# Mutating an antibody Fv against ribosomal protein L7ae

The target was the 50S ribosomal protein L7ae from Acidaminobacter, possibly just one domain of it. The site was a largely helical surface mixing acidic, basic and hydrophobic side chains.

Target sequence: MNNAFLTLLGFAQKAGKLVAGEDTVHIALKKRKVKLLIVAGDASDNTKDRANQWKASFNVELLDVLDKDTLSQAIGKSNRALIGVVDQGFATQMLKLNRAPETSESEDALVSESPLDADSMEKTGE

Starting Fv: VH: EVQLVESGGGLIQPGGSLRLSCAASGLTLSLYGMSWVRQAPGKGLEWVSVIRVLGRKYYADSVKGRFTISRDNSKNTLYLQMNSLRAEDTAVYYCAREGAIGLSWGQGTLVTVSS VL: DIQMTQSPSSLSASVGDRVTITCQASQDINIFLNWYQQKPGKAPKLLIYDASNLETGVPSRFSGSGSGTDFTFTISSLQPEDIATYYCQQDRSTPWTFGQGTRLEIK

Structure prediction before any mutation:
């Protein structure tokens, strides 16, 4: 599961479908390009607070997983606590890989499809 | 249409307490970071406090320990509890939503702290 | 905290003049700078976000530019209704901070 997720993350990076770093992710969110946010599990409180604010503001799914070193190595970078996936296909597969291997009927899985008010997300820069 | 309407301002003596309210309509307040920004008469804008989506609260140094930001999601209302008020707290207090782009502002409520 | 230094503090200009206001951040804020207009007795109104993007309904005579630490706000041809105080504000990091304001008057 973690190995398959990290492999998929590496493929997305090679395909040019990731953005990394707080400012770069923020700009991509404003342009509505980000389909999935990933925050490192050991990210600072400020970084996690910002990621969760963005989940709400931009109506995007958020994964809080792994750690900064593991995520950074998978994408050939260093010191990256935030990653944005800018492709729906990769985002969907990454979300599937983070579901529990076997679950009861509970619908509180990591995948969410509830939309937020999209009107608050207009005015992205070009 | 999004509207933010502040209330609860007035004249109060130094050392007194006041609670400001900001009623939101056209938006679900709990989905956004919400701020208070104040403006003393004839002066510039000064950030006072924010409550973020997960409930983490931040304050300007000038108000730490005296002011408390909070919200009641069932009433879609933001609050600022102001204690131990001082003359330098005299200002128009604006409620503002932390949006995807900049701030969305209410109309403000005047707080006057005077003997 | 990121300090925002705005210049000038006040200025007078004639209708039709080009007006320029500058804003300098104490550290790199990328493009995360907003410009607000405030008329007497009113709440601030967002004019420009992300340094250069015009808010919906804002006249095209208003513009902004810059990145990093140095930002410029311009009114290409001043109109009588533009009398106001103008503020820059960074929203790169908390606490969000404002410039001290530029009071604009018509000669």
């Amino acid at each position: 599961m973690n190995n398959a997720f990290l492999t998929l993350l590496g493929f997305a990076q090679k395909a040019g479908k990731l953005v990394a770093g707080e400012d770069t992710v923020h700009i991509a969110l404003k342009k509505r390009k980000v389909k999935l946010l990933i925050v490192a599990g050991d990210a600072s409180d400020n970084t996690k607070d910002r990621a969760n604010q963005w989940k709400a503001s931009f109506n995007v799914e958020l994964l809080d997983v792994l750690d900064k070193d593991t995520l950074s190595q998978a994408i050939g970078k260093s010191n990256r606590a935030l990653i944005g996936v800018v492709d729906q296909g990769f985002a969907t597969q990454m979300l599937k890989l983070n579901r529990a291997p076997e679950t009861s009927e509970s619908e509180d899985a990591l995948v969410s499809e509830s939309p937020l008010d999209a009107d608050s997300m207009e005015k992205t820069g070009e | 249409e999004v509207q933010l309407v502040e209330s609860g301002g007035g004249l109060i003596q130094p050392g007194g307490s006041l609670r400001l309210s900001c009623a939101a309509s056209g938006l679900t307040l709990s989905l956004y970071g919400m701020s208070w920004v104040r403006q003393a008469p004839g002066k510039g804008l000064e950030w006072v406090s924010v409550i973020r989506v997960l409930g983490r609260k931040y304050y300007a140094d000038s108000v730490k320990g005296r002011f408390t930001i909070s919200r009641d999601n069932s009433k879609n209302t933001l609050y600022l509890q102001m204690n131990s008020l001082r003359a330098e707290d005299t200002a128009v207090y604006y409620c503002a939503r932390e949006g995807a782009i900049g701030l969305s502002w209410g109309q403000g409520t005047l707080v006057t702290v005077s003997s | 905290d990121i300090q925002m230094t705005q210049s000038p503090s006040s200025l007078s200009a004639s209708v039709g003049d080009r007006v320029t206001i500058t804003c300098q951040a104490s550290q790199d804020i990328n493009i995360f700078l907003n410009w607000y207009q405030q008329k007497p007795g009113k709440a601030p109104k967002l004019l420009i976000y992300d340094a250069s993007n015009l808010e919906t309904g804002v006249p095209s005579r208003f513009s902004g530019s810059g990145s990093g630490t140095d930002f410029t706000f311009t009114i290409s041809s001043l109109q009588p209704e533009d009398i106001a105080t103008y503020y820059c504000q960074q929203d790169r990091s908390t606490p969000w901070t404002f410039g001290q304001g530029t009071r604009l008057e018509i000669k």

All structures and binding effects here came from computation, not measurement. Numbering runs sequentially along each chain rather than following an antibody scheme. Binder residues are marked heavy or light, and the rest are the target's.

At the start, the light chain covered the target's D23, H26, I27 and K30, while the heavy chain reached D45, D49, N52, Q53 and F58. Each round was made from, and compared with, the best design so far, called the working design.

## The heavy-chain side of the interface

In round 1, the predicted binding call for heavy A100→G was a loss. This CDR-H3 alanine had rested against the target's F58, and the variant had no reliable pose. Glycine removes a methyl group and loosens the backbone, and either could have hurt.

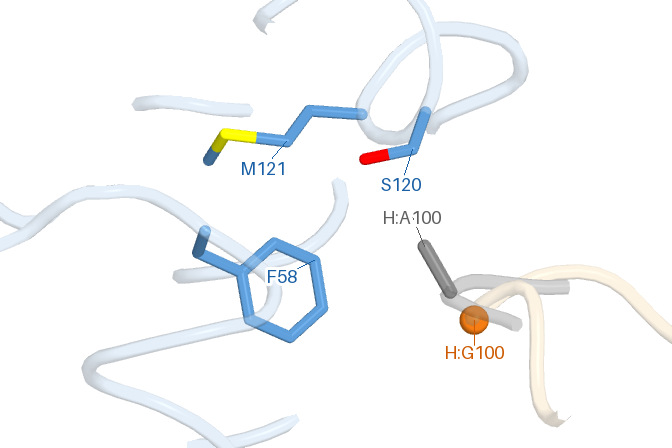
Heavy A100→G on the earlier pose near target F58, with the old side chain gray, the new one orange and target residues blue. Only one of the repeated predictions is pictured each time, with dashes for its possible hydrogen bonds; a bond that most other predictions lack is treated as absent in the text.

In round 2, the heavy R52→L variant's affinity was estimated to be lower than the working design's. The CDR-H2 arginine had lain against the target's D49 and formed a salt bridge with it. Leucine cannot pair with a charge, which probably mattered in this background, though no dependable pose emerged to confirm it.

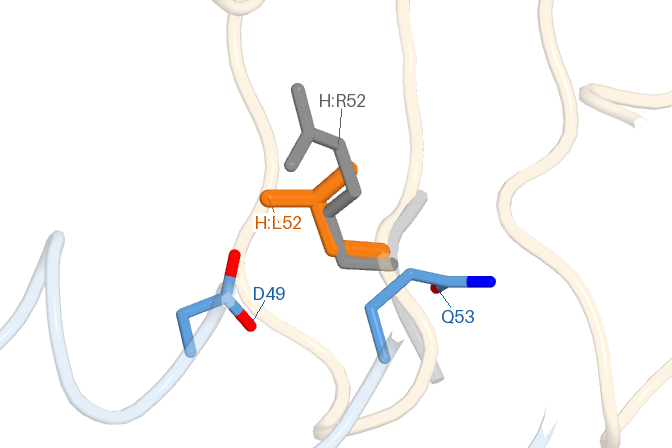
Heavy R52→L on the earlier pose, with target D49 and Q53.

In round 3, heavy E98→Y on its own appeared to disfavor predicted binding. The CDR-H3 glutamate had only grazed the target's Q53, and the tyrosine variant could not be placed with confidence, so the contacts offered no explanation.

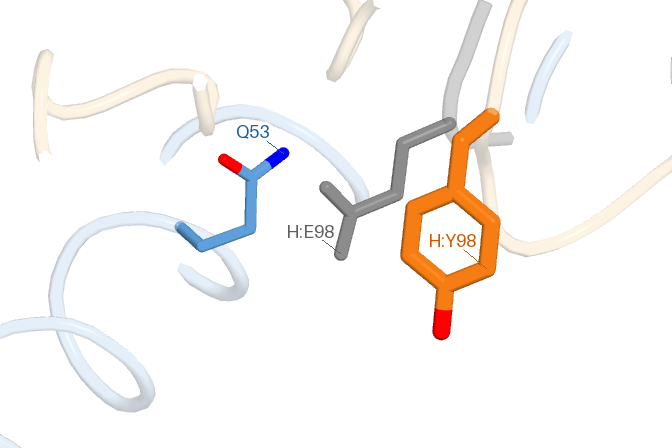
Heavy E98→Y on the earlier pose, beside target Q53.

In round 4, carrying heavy E98→Y + heavy I101→F + light T94→N, the binder was predicted to bind worse than the working design. Neither heavy I101 nor light T94 had held a consistent target contact. The pose was again uncertain, and the two additions had not rescued the tyrosine.

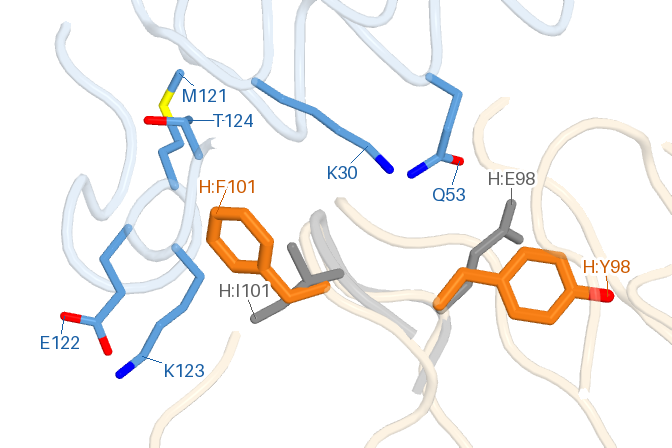
Heavy E98→Y and heavy I101→F on the earlier pose, with target K30, Q53 and K123.

In round 5, the computed call for heavy G33→A + heavy I101→F + light T94→N was a gain, and all three were carried forward. Heavy A33 in CDR-H1 kept the glycine's backbone hydrogen bond to Q53. Heavy F101 now lay against K30, while light N94 in CDR-L3 just brushed R50. Elsewhere, heavy L54 gained packing on K48 and D49, and the heavy A100 backbone hydrogen-bonded to K30. An aromatic ring suits the long hydrocarbon stem of a lysine, but no single mutation could be credited.

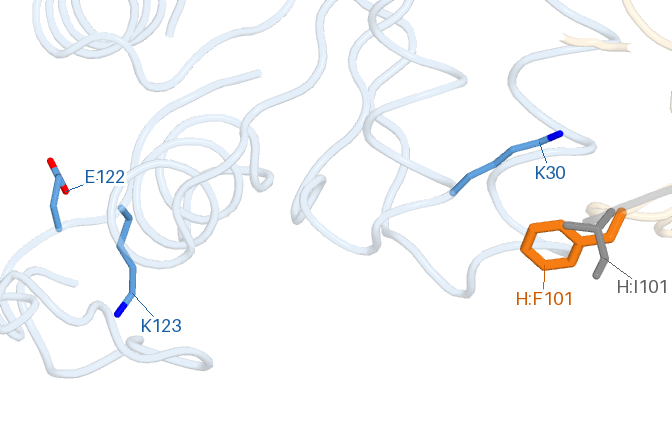
Heavy I101→F with target K30, E122 and K123.

## CDR-L1 and CDR-L3

In round 6, the light F32→R variant's affinity was estimated to be far below the working design's. This CDR-L1 phenylalanine had covered the target's D23, H26 and I27. Arginine might in principle pair with D23, but the variant had no trustworthy pose.

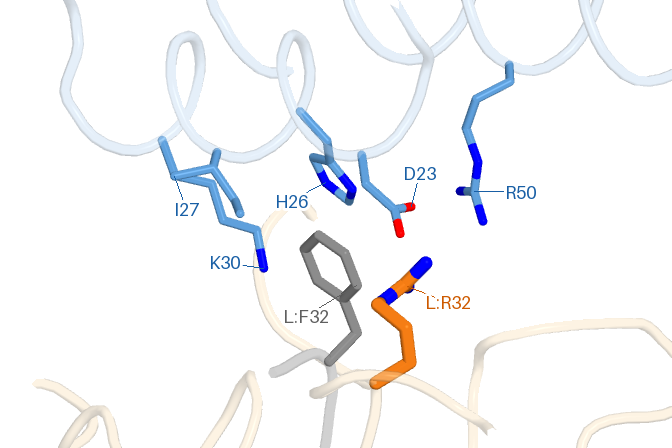
Light F32→R on the earlier pose, with target D23, H26, I27 and K30.

In round 7, light F32→K taken alone appeared to strongly disfavor modelled binding. It too left the pose unresolved. Both substitutions replaced a flat, nonpolar ring with a flexible cation, suggesting that this patch needed hydrophobic cover more than another partner for D23.

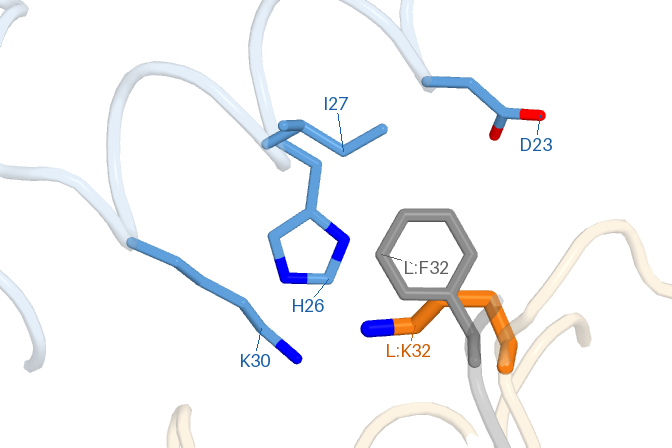
Light F32→K on the earlier pose, with target D23, H26, I27 and K30.

In round 8, carrying light D91→E, the binder was expected to bind better than the working design, and the mutation was kept. The CDR-L3 aspartate had scarcely reached R50. In a shifted pose, the glutamate formed a salt bridge with K30, which light D50 had engaged from the start. The extra methylene probably supplied the reach, and the gain came despite light R92 now sitting close to the like-charged R50.

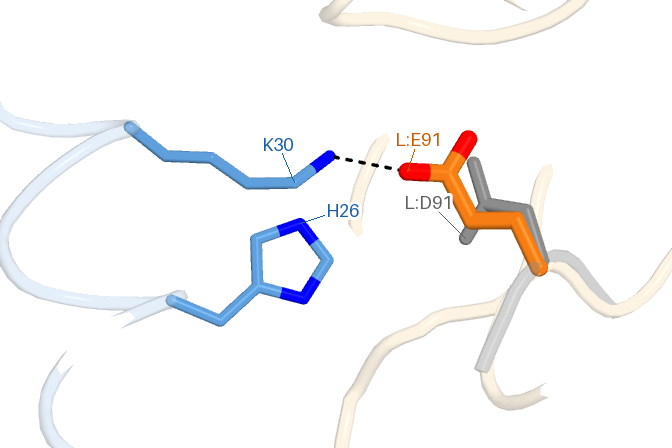
Light D91→E with target H26 and K30, the old binder overlaid on the new pose.

## CDR-H2

In round 9, the predicted call for heavy R52→L was a gain, and it joined the working design. By now the arginine hydrogen-bonded to N46 and leaned on D49, without its original salt bridge. Leucine kept the D49 packing. Heavy R56 took up the N46 hydrogen bond and exchanged its salt bridge to D45 for one to D49. The reversal from round 2 suggested that heavy R52 had become dispensable once it no longer paired with D49 and a neighbor could take over the polar work.

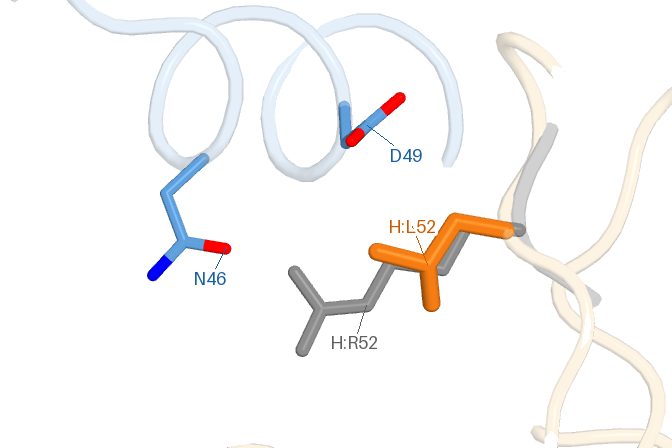
Heavy R52→L with target N46 and D49.

In round 10, the heavy V53→P variant's affinity was estimated to be close to the working design's, so valine stayed. Both compact side chains sat against N52 and Q53. The pose moved, and the backbone hydrogen bonds from heavy A33 and heavy E98 to Q53 disappeared. Heavy A33 packed against Q53 instead, while heavy R56 regained its D45 salt bridge and leaned on D49. These changes may have roughly cancelled.

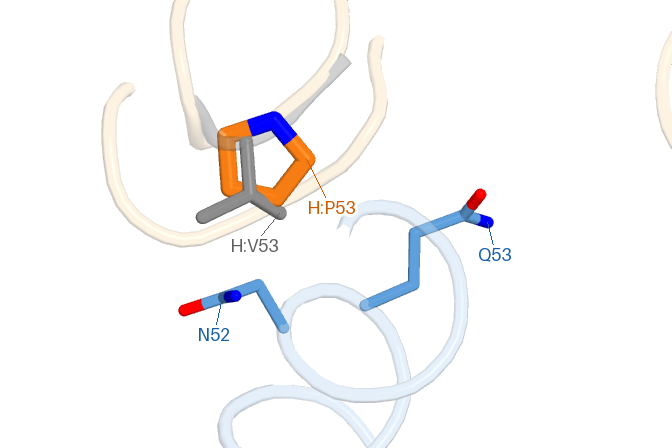
Heavy V53→P with target N52 and Q53, the old binder overlaid on the new pose.

## CDR-H3 and the surrounding loops

In round 11, heavy L52→F + heavy F101→W + light R92→K together appeared to disfavor predicted binding. Heavy F52 still touched D49. Heavy W101 kept K30, lost E126, and reached F58 and K123, with a backbone hydrogen bond to the latter. Light K92 retained the D23 salt bridge and hydrogen-bonded to R50 through its backbone, but lost its packing on D23, which light N30 picked up. These reasonable-looking contacts did not explain the loss or single out a cause.

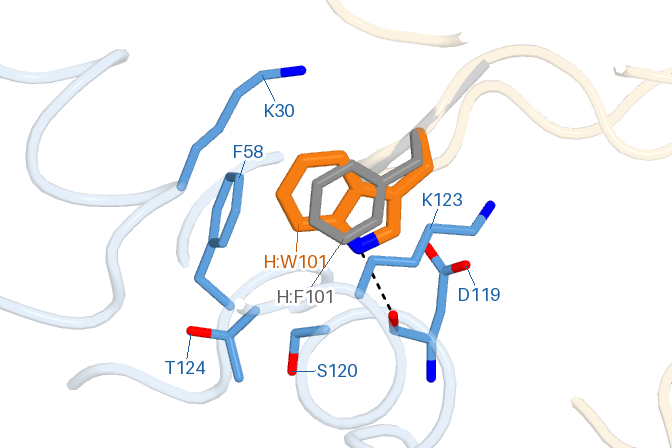
Heavy F101→W with target K30, F58 and K123, the old binder overlaid on the new pose.

In round 12, carrying heavy Y32→D + heavy G99→S + heavy F101→Y, the binder was predicted to bind far worse than the working design. Heavy Y32 had lain across A56 and S57, heavy G99 had skimmed Q53 and S57, and heavy F101 had contacted K30 and E126. No convincing pose remained. Replacing a packing ring with a small acid could be costly, as could crowding the glycine position, but the effects were not separated.

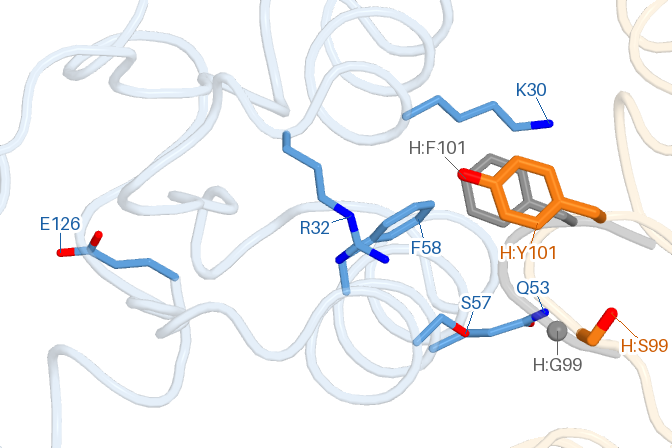
Heavy F101→Y and heavy G99→S with target K30, Q53, S57 and E126.

In round 13, the computed call for heavy E98→R was a large loss. The backbone hydrogen bond to Q53 survived, heavy F101 gained packing on K123, and light E55 formed a salt bridge with that lysine. Nothing in these contacts accounted for the drop. A positive charge may simply have been unsuitable here.

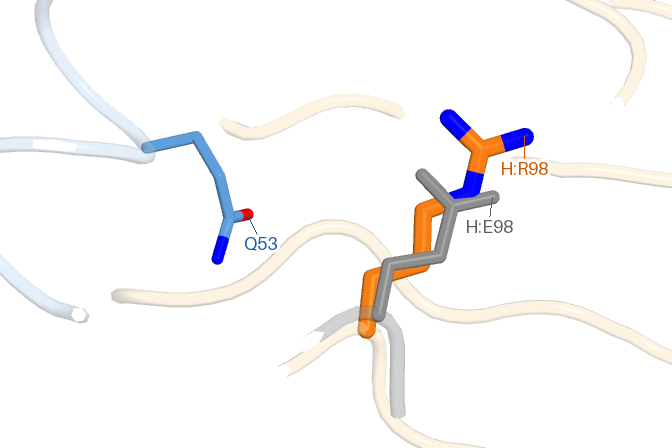
Heavy E98→R beside target Q53.

In round 14, the heavy E98→Y variant's affinity was estimated to be higher than the working design's, and it was adopted. Tyrosine only lightly touched Q53 and S57. The pose shifted, and heavy positions 33 and 98 both lost their backbone hydrogen bonds to Q53. In exchange, heavy A33 packed against Q53, light N94 hydrogen-bonded to it, and heavy F101 reached K123. Given the losses in rounds 3 and 4, the benefit probably came from a resettled interface that depended on the intervening mutations.

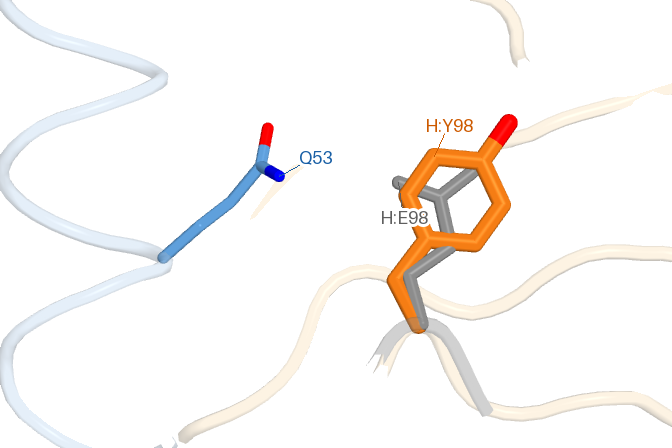
Heavy E98→Y beside target Q53, the old binder overlaid on the new pose.

In round 15, heavy L31→V by itself appeared neutral for predicted binding and was not kept. The CDR-H1 leucine had made only glancing contact with N52 and A56, whereas valine sat against A56. Either aliphatic side chain seemed adequate.

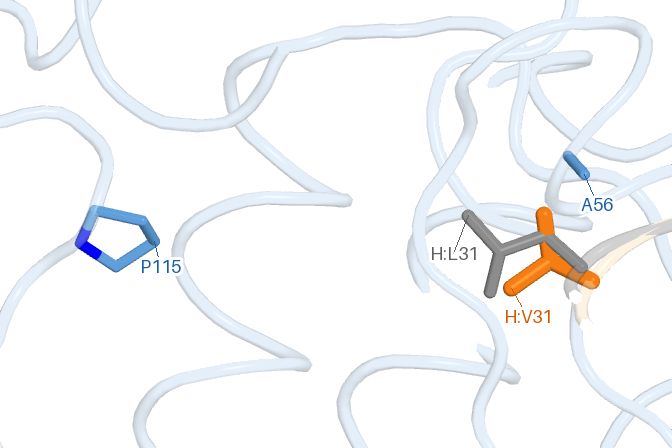
Heavy L31→V with target A56 and P115.

## The interface as a whole

The best design came from round 14 and carried heavy G33→A + heavy R52→L + heavy E98→Y + heavy I101→F + light D91→E + light T94→N. It had a confidently modelled interface and was predicted to bind far better than the starting Fv.

Final Fv: VH: EVQLVESGGGLIQPGGSLRLSCAASGLTLSLYAMSWVRQAPGKGLEWVSVILVLGRKYYADSVKGRFTISRDNSKNTLYLQMNSLRAEDTAVYYCARYGAFGLSWGQGTLVTVSS VL: DIQMTQSPSSLSASVGDRVTITCQASQDINIFLNWYQQKPGKAPKLLIYDASNLETGVPSRFSGSGSGTDFTFTISSLQPEDIATYYCQQERSNPWTFGQGTRLEIK

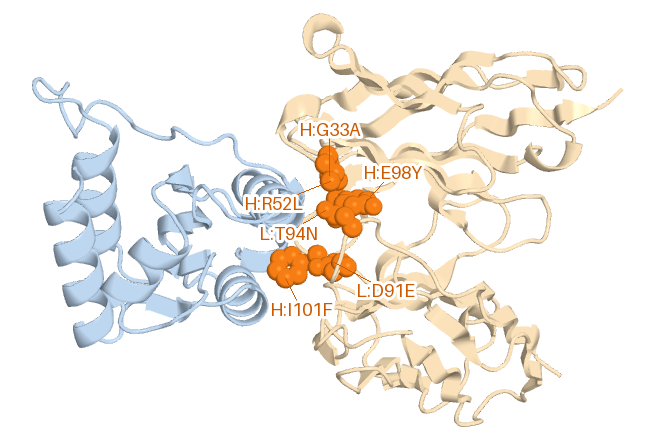
The final complex, with the target pale blue, the binder pale orange and side chains that differ from the start as orange spheres.

The predictions favored surrounding the target's K30 with rings and acids: light F32 and heavy F101 for packing, light D50 and light E91 for salt bridges. Light F32 also covered D23, H26 and I27, while light N30 and light R92 supplied polar partners for D23.

Along the target's D45 to Q53 stretch, they favored aliphatic packing from heavy positions 33, 52, 53 and 54, with heavy R56 pairing with D45 and D49 and light N94 hydrogen-bonding to Q53. Heavy A100 fitted against S57 and F58, and heavy Y32 against A56. Toward the target's C-terminus, heavy Y32 and heavy R97 engaged D117, and light E55 paired with K123, though these contacts were not tested individually.

The predictions argued against a cation at light 32, arginine at heavy 98 and glycine at heavy 100. Leucine at heavy 52 and tyrosine at heavy 98 were favored only after other positions had changed, so both depended on the interface around them.